Editing a nanobody against a Halomonadaceae lipoprotein

The target is an ABC-type transport auxiliary lipoprotein component domain-containing protein from Halomonadaceae.

Target sequence, possibly a single domain of the protein: MRPTRLLFPLLLLLWLAGCAGSPSSTLRYTLPSPPVSEESVAASHTLVLDSLELASFLDSEGIVLQRSDILLHQANSHLWAEDLERQLTRGLRQRLTNRLPDTRVLGTASNADALSLRVEVDQFQGRYDGMAVAGGRWQLHSVDGELLAFEPFQATVALESDGYPALVRALGRSWDQVADAMAERIEALR

Starting nanobody, numbered sequentially along the chain rather than by an antibody scheme: QVQLQESGGGLVQAGGSLRLSCAASGSSSGMFQVTWYRQAPGKQREWVATMNRFFPPEYASSVEGRFTLSRDNAKNTVYLQMNSLKPEDTAVYYCNLPRRGRSYWGQGTQVTVSS

Structure prediction before any mutation:
Amino acid sequence: MRPTRLLFPLLLLLWLAGCAGSPSSTLRYTLPSPPVSEESVAASHTLVLDSLELASFLDSEGIVLQRSDILLHQANSHLWAEDLERQLTRGLRQRLTNRLPDTRVLGTASNADALSLRVEVDQFQGRYDGMAVAGGRWQLHSVDGELLAFEPFQATVALESDGYPALVRALGRSWDQVADAMAERIEALR
Amino acid sequence: QVQLQESGGGLVQAGGSLRLSCAASGSSSGMFQVTWYRQAPGKQREWVATMNRFFPPEYASSVEGRFTLSRDNAKNTVYLQMNSLKPEDTAVYYCNLPRRGRSYWGQGTQVTVSS
Repeated sequence: MRPTRLLFPLLLLLWLAGCAGSPSSTLRYTLPSPPVSEESVAASHTLVLDSLELASFLDSEGIVLQRSDILLHQANSHLWAEDLERQLTRGLRQRLTNRLPDTRVLGTASNADALSLRVEVDQFQGRYDGMAVAGGRWQLHSVDGELLAFEPFQATVALESDGYPALVRALGRSWDQVADAMAERIEALR
Repeated sequence: QVQLQESGGGLVQAGGSLRLSCAASGSSSGMFQVTWYRQAPGKQREWVATMNRFFPPEYASSVEGRFTLSRDNAKNTVYLQMNSLKPEDTAVYYCNLPRRGRSYWGQGTQVTVSS
């Protein structure tokens, strides 16, 4: 009378197995960055990166692809390993330190004796035409708070192959180009 | 420069099949995204299907389940397999390749489906 006890545990296990499913492959990426350079305390110039802000659609874990002129996609299983803002800030500081002669580049507000850099990033994505793009605007203020520059930036880099690894490398190179262009302008303005 | 060539069009009976090809040639290979469009006489150009290296193929609702995209990377060619063809599928079919800030179009291939 009633072998239903065995069927109940088996049915429950089947449902739990269905919930477990195949494991999703989530991949996490860091931008390529140069080794950390030690900054000289005795440097003649000081630059503070006061802020780096992302457009809201960039402020997520998913790597962004532009699918058309108006459609963006945030990847579900290809994620930044660290907040994109932190990666871009670190990369920019390191690159500016390497490119600006005799200059200390700080990541937080310092005394009033520093140039102040503010950055807004509104593009950091792969495009459907096979390019990576980094774009936005930046501001430079003098030690006295005077506006020295308020300029757009944009760098595009072709993907060398398919997939997210190539996209991440191209995005890293685009950010390097942005940093190099800023360094040239900062040196000319200071 | 990139040049695109569509081929594989022709006259076919309703319910028949055709396979269109979009072949790219030029100094730099790579078909990152390929989109098929079609244009019937007196109508606006209509999106048919899109192949992209990051996403599954996408199809217009009018062709989904009947048309299939595929790719041969060695030949720099994208194929549109068109099955269960209907007279309403009669059009000139174009492929489009956006690449490095430019957009390339082929000359088109005629597909005619008779009832």

All structures and binding outcomes here are computed, and none has been checked by experiment.

The first mutant carries E58D, which is not predicted to alter binding. In the parent, the best design so far, E58 in CDR2 forms a salt bridge with target R67. Aspartate keeps the charge on a shorter side chain, but the mutant's placement is too uncertain to tell whether the bridge survives. The starting design remains the parent.

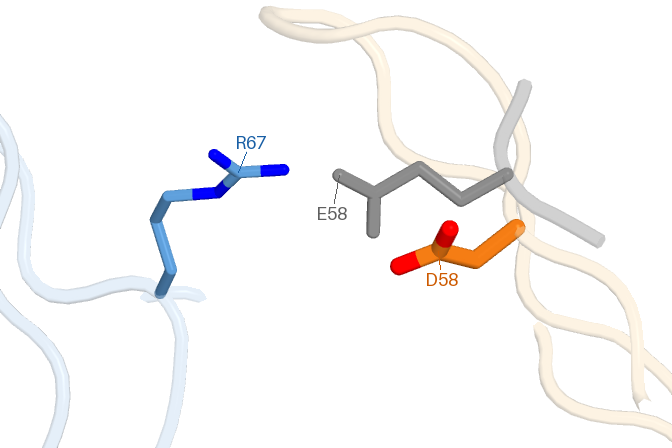
E58D beside target R67, with the old side chain in gray, the new one in orange and target residues in blue. Here and below, any dashes link polar atoms that lie close in one sampled model; the discussion ignores those that don't recur across predictions.

With F32Y, F54D and P98K introduced, predicted affinity falls. In the parent, F32 in CDR1 rests against target Y128, G130 and L159, F54 in CDR2 against L65, L159, G163 and Y164, and P98 in CDR3 against Y128 and D129. The edits make all of these nonpolar side chains more polar, and the mutant cannot be placed reliably. An aspartate among leucines looks especially costly, but the effects cannot be separated. All are discarded.

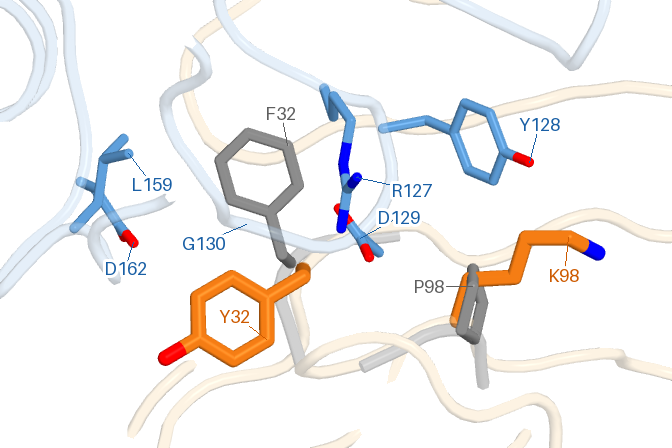
F32Y and P98K near target Y128, D129, G130 and L159.

For the R53K mutant, predicted binding stays about the same. R53 in CDR2 lies against target D162 and forms a salt bridge with it, and lysine does both as well. The long, positive side chains appear interchangeable here, and the parent keeps R53.

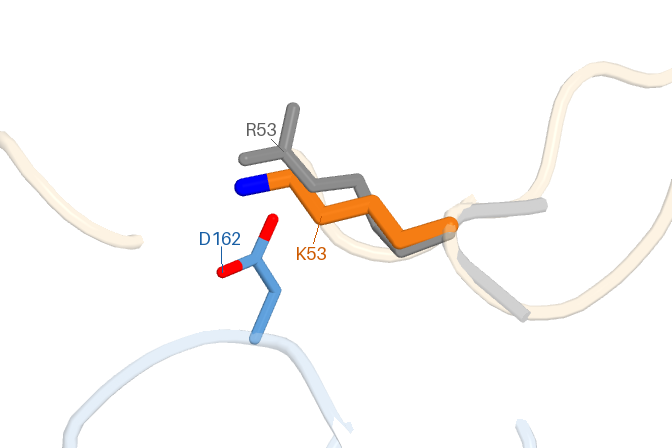
R53K beside target D162.

In this binder, F54Y is predicted to reduce binding. The edit adds only a hydroxyl to the ring that sits among target L65, L159, G163 and Y164, yet the model no longer settles on a dependable arrangement. Plausibly this largely nonpolar site has no room or hydrogen-bond partner for the hydroxyl. F54 stays.

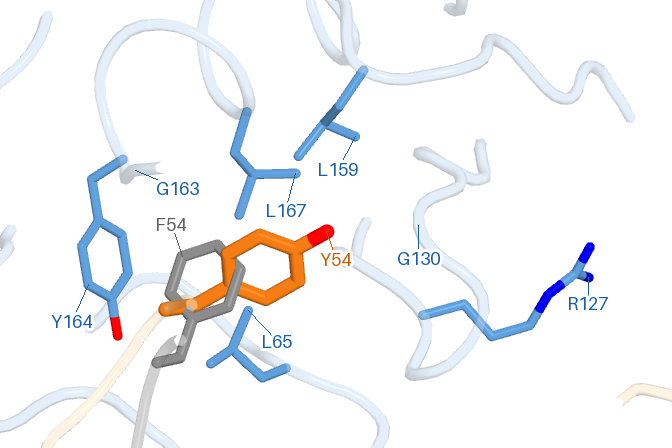
F54Y among target L65, L159, G163, Y164 and L167.

With F55G introduced, modelled affinity drops. F55 in CDR2 covers target L65, R67 and H73, a surface suited to an aromatic ring, which can meet a leucine while lying against the flat groups of arginine and histidine. Glycine removes the ring and loosens the backbone, and either could contribute. The new contacts are unresolved, and the edit is dropped.

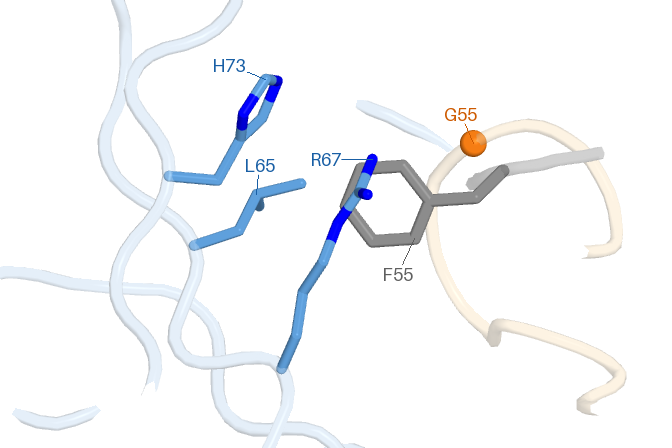
F55G beside target L65, R67 and H73.

For the R53T mutant, predicted binding improves. Threonine gives up the salt bridge to target D162 and only grazes D162 and G163. However, the binder's framework residue R71 now forms a salt bridge with D162, while binder F32 trades its contact with target Y128 for one with S161. A smaller residue at 53 may let the binder settle differently, with another arginine supplying the charge. This mutant becomes the parent.

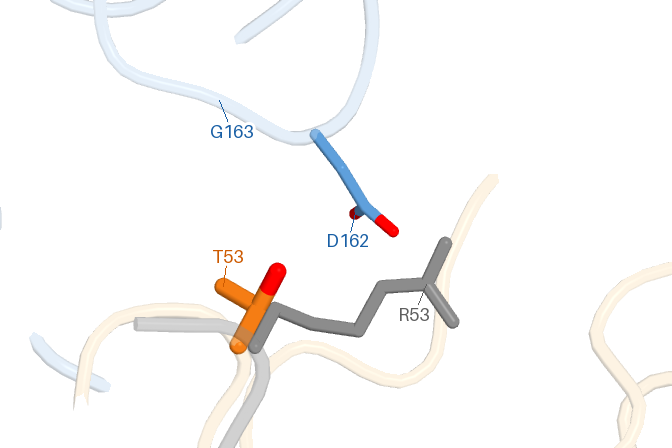
R53T near target D162 and G163.

In this binder, R99F boosts predicted binding. Position 99 in CDR3 only brushes target D129, whether it holds arginine or phenylalanine, so the contacts do not explain the gain. The edit is carried forward alongside R53T.

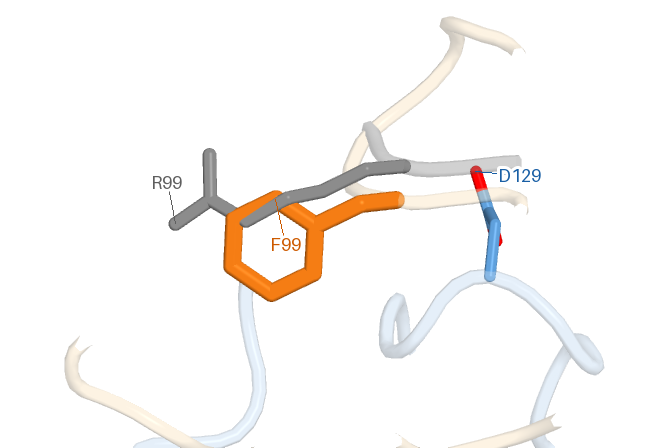
R99F near target D129.

With F54E, F55I and P98S introduced, predicted affinity falls sharply. In the current parent, F54 also reaches target L167, and a backbone hydrogen bond links it to Y164. Glutamate brings charge to this nonpolar site, isoleucine replaces the ring over target L65, R67 and H73, and serine replaces the proline against Y128 and D129. The mutant has no trustworthy placement. Losing both aromatic rings is a plausible cause, though no edit is isolated, and none is kept.

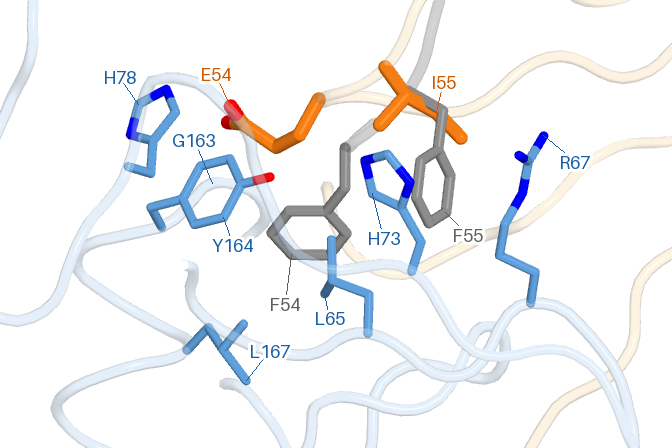
F54E and F55I, with the mutant laid onto the parent's pose, near target L65, R67, H73, Y164 and L167.

For the R102A mutant, binding is expected to remain about the same. Neither arginine nor alanine at this CDR3 position makes lasting contact with the target, which fits the small consequence of removing a large, charged side chain. The parent retains R102.

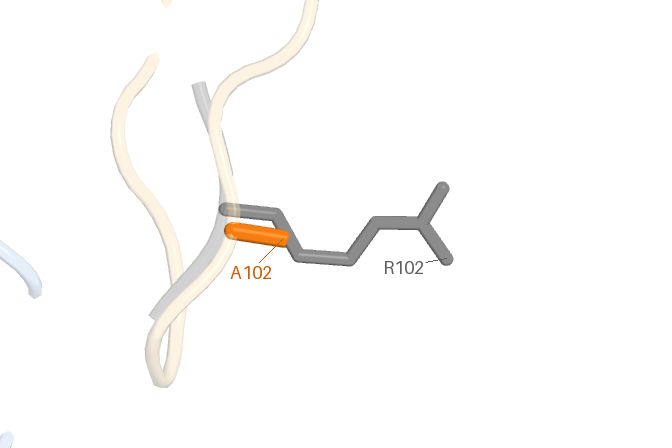
R102A, with no target residue close enough to be drawn.

In this binder, S29T, F55H and E58Q together reduce predicted binding. S29 in CDR1 skims target L159 through D162, while threonine skims only L159 and E160. Histidine at 55 still lies against target R67 but loses L65 and H73, and neutral glutamine at 58 reduces the salt bridge with R67 to a glancing contact. The thinner coverage around R67 probably matters, although the individual costs are unknown. The parent is unchanged.

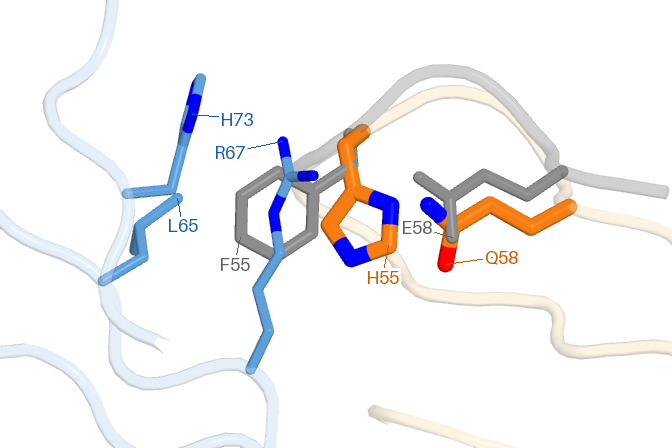
F55H and E58Q near target L65, R67 and H73.

With Q33I, T53L and F99R introduced, computed affinity drops steeply. In the parent, Q33 in CDR1 leans on target Y128, T53 now sits against D162 and hydrogen-bonds to it, and F99 lightly meets D129. Leucine cannot make threonine's side-chain hydrogen bond, isoleucine adds branching beside Y128, and F99R reverses an earlier gain. Each could contribute, but the mutant's contacts cannot be read reliably. It is set aside.

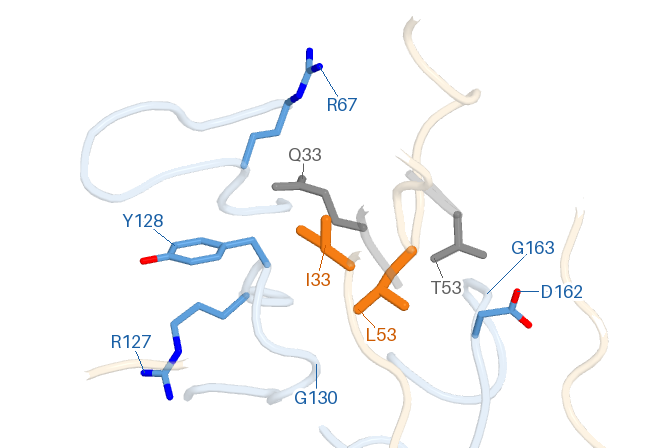
T53L and Q33I near target Y128, D162 and G163.

For the mutant with G30R, F99N and S103N, predicted binding improves. G30 in CDR1 has no persistent contact, whereas arginine reaches target S161. N99 brushes target D129 just as phenylalanine does, position 103 stays off the interface, and binder R100 loses its contact with target A158. The added reach at 30 is a reasonable explanation, but it is not tested alone. Evidently a ring at 99 is not essential in this combination. All three edits enter the parent.

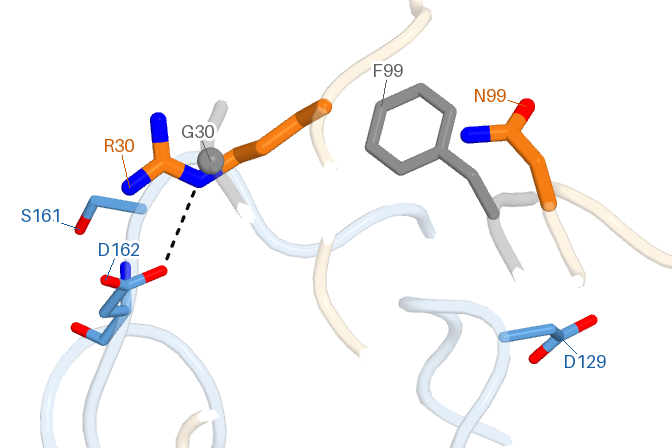
G30R and F99N near target D129, S161 and D162.

In this binder, F55D greatly reduces predicted binding. Aspartate forms a salt bridge with target R67, but the ring's broad contact with L65, R67 and H73 disappears, and neighboring binder F54 loses target L159. Taken with F55G, this suggests that position 55 matters for the surface it covers, which a charge pair does not replace. F55 stays.

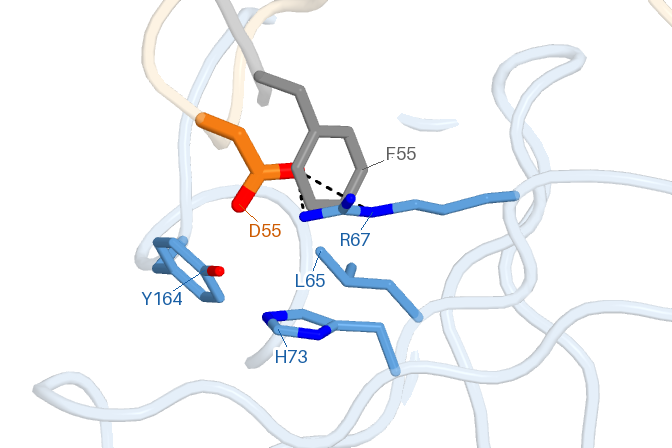
F55D near target L65, R67, H73 and Y164.

With F54I, N99E and R100V introduced, predicted affinity falls a long way. Isoleucine reaches the same target residues as F54, and E99 grazes Y128 and D129, bringing like charges near each other. R100 in CDR3 shares a backbone-to-backbone hydrogen bond with target D129 and lies against M131; valine loses both and meets R127 and Y128 instead. Binder R30 and F32 also leave target S161, and P98 leaves D129. New contacts appear, from binder F32 to D129 and through hydrogen bonds from Q33 and T53 to the backbones of R67 and G163, but they apparently do not compensate. The interface seems to have shifted, with no single edit identifiable as the cause, and the mutant is rejected.

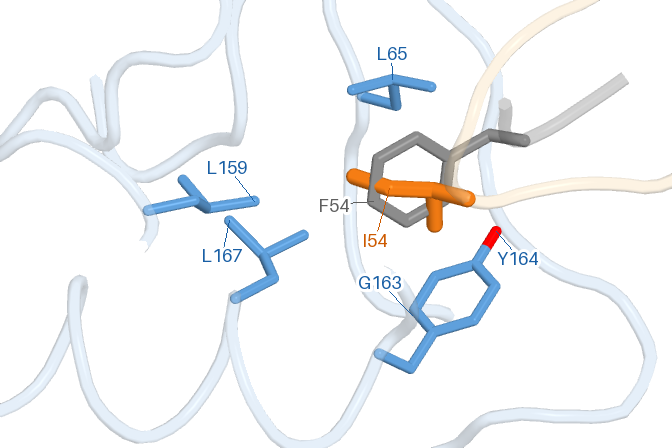
F54I among target L65, L159, G163, Y164 and L167.

For the F54V mutant, predicted binding deteriorates markedly. Valine keeps target L65, G163 and Y164 but no longer reaches L159 or L167. Binder F32 moves from target S161 to Y128, and R30 gains a hydrogen bond to the S161 backbone. Since valine is nonpolar too, the site appears to need phenylalanine's size and shape as well as its hydrophobicity. The parent stands.

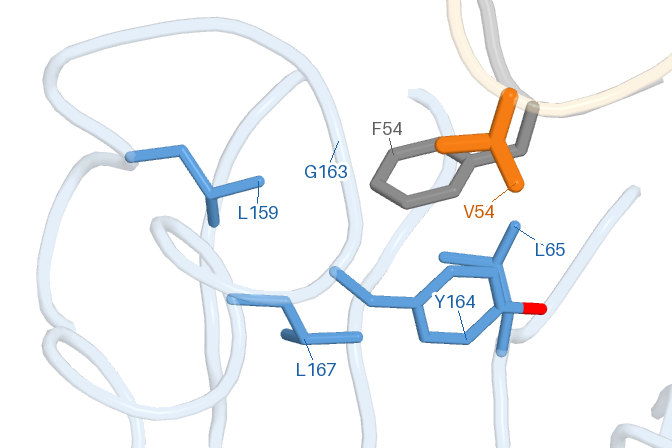
F54V among target L65, L159, G163, Y164 and L167.

The best design overall carries G30R, R53T, R99N and S103N relative to the start. It is predicted to bind far better, and its interface is modelled with confidence.

Final sequence: QVQLQESGGGLVQAGGSLRLSCAASGSSSRMFQVTWYRQAPGKQREWVATMNTFFPPEYASSVEGRFTLSRDNAKNTVYLQMNSLKPEDTAVYYCNLPNRGRNYWGQGTQVTVSS

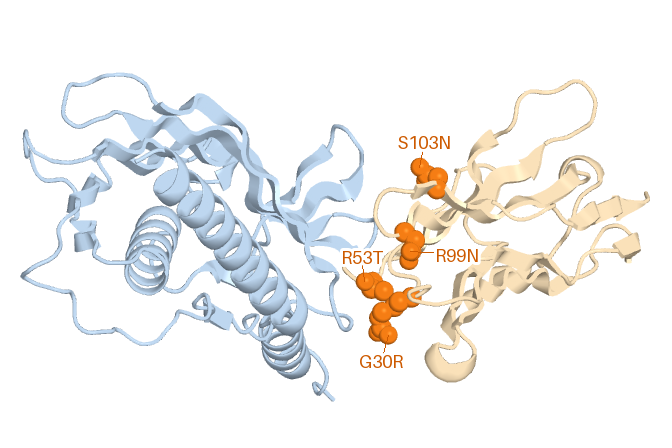
The final complex, with the target in pale blue, the binder in pale orange and side chains that differ from the start as orange spheres.

Against this target, the predictions favor a pair of phenylalanines in CDR2. Binder F54 fills the site formed by target L65, L159, G163, Y164 and L167, where both tyrosine and valine fare worse. F55 covers L65, R67 and H73, where glycine and aspartate are poor substitutes. Beside them, E58 pairs with R67, and aspartate scores no differently in predicted binding. Near target D162, threonine is favored at 53 over a long, positive side chain, with binder R71 providing the salt bridge.

The other loops complete the interface, although their contacting side chains are mostly tested only in groups. In CDR1, R30 reaches target S161, F32 meets G130, L159 and S161, and Q33 rests on Y128. In CDR3, P98 lies against Y128 and D129, while R100 and G101 use backbone hydrogen bonds to hold D129 and R100 also touches M131. Position 99 does better without its original arginine, for reasons the contacts leave open, and 102 tolerates alanine. Above all, the predictions argue against shrinking either CDR2 ring or making it polar or charged, even to gain a salt bridge.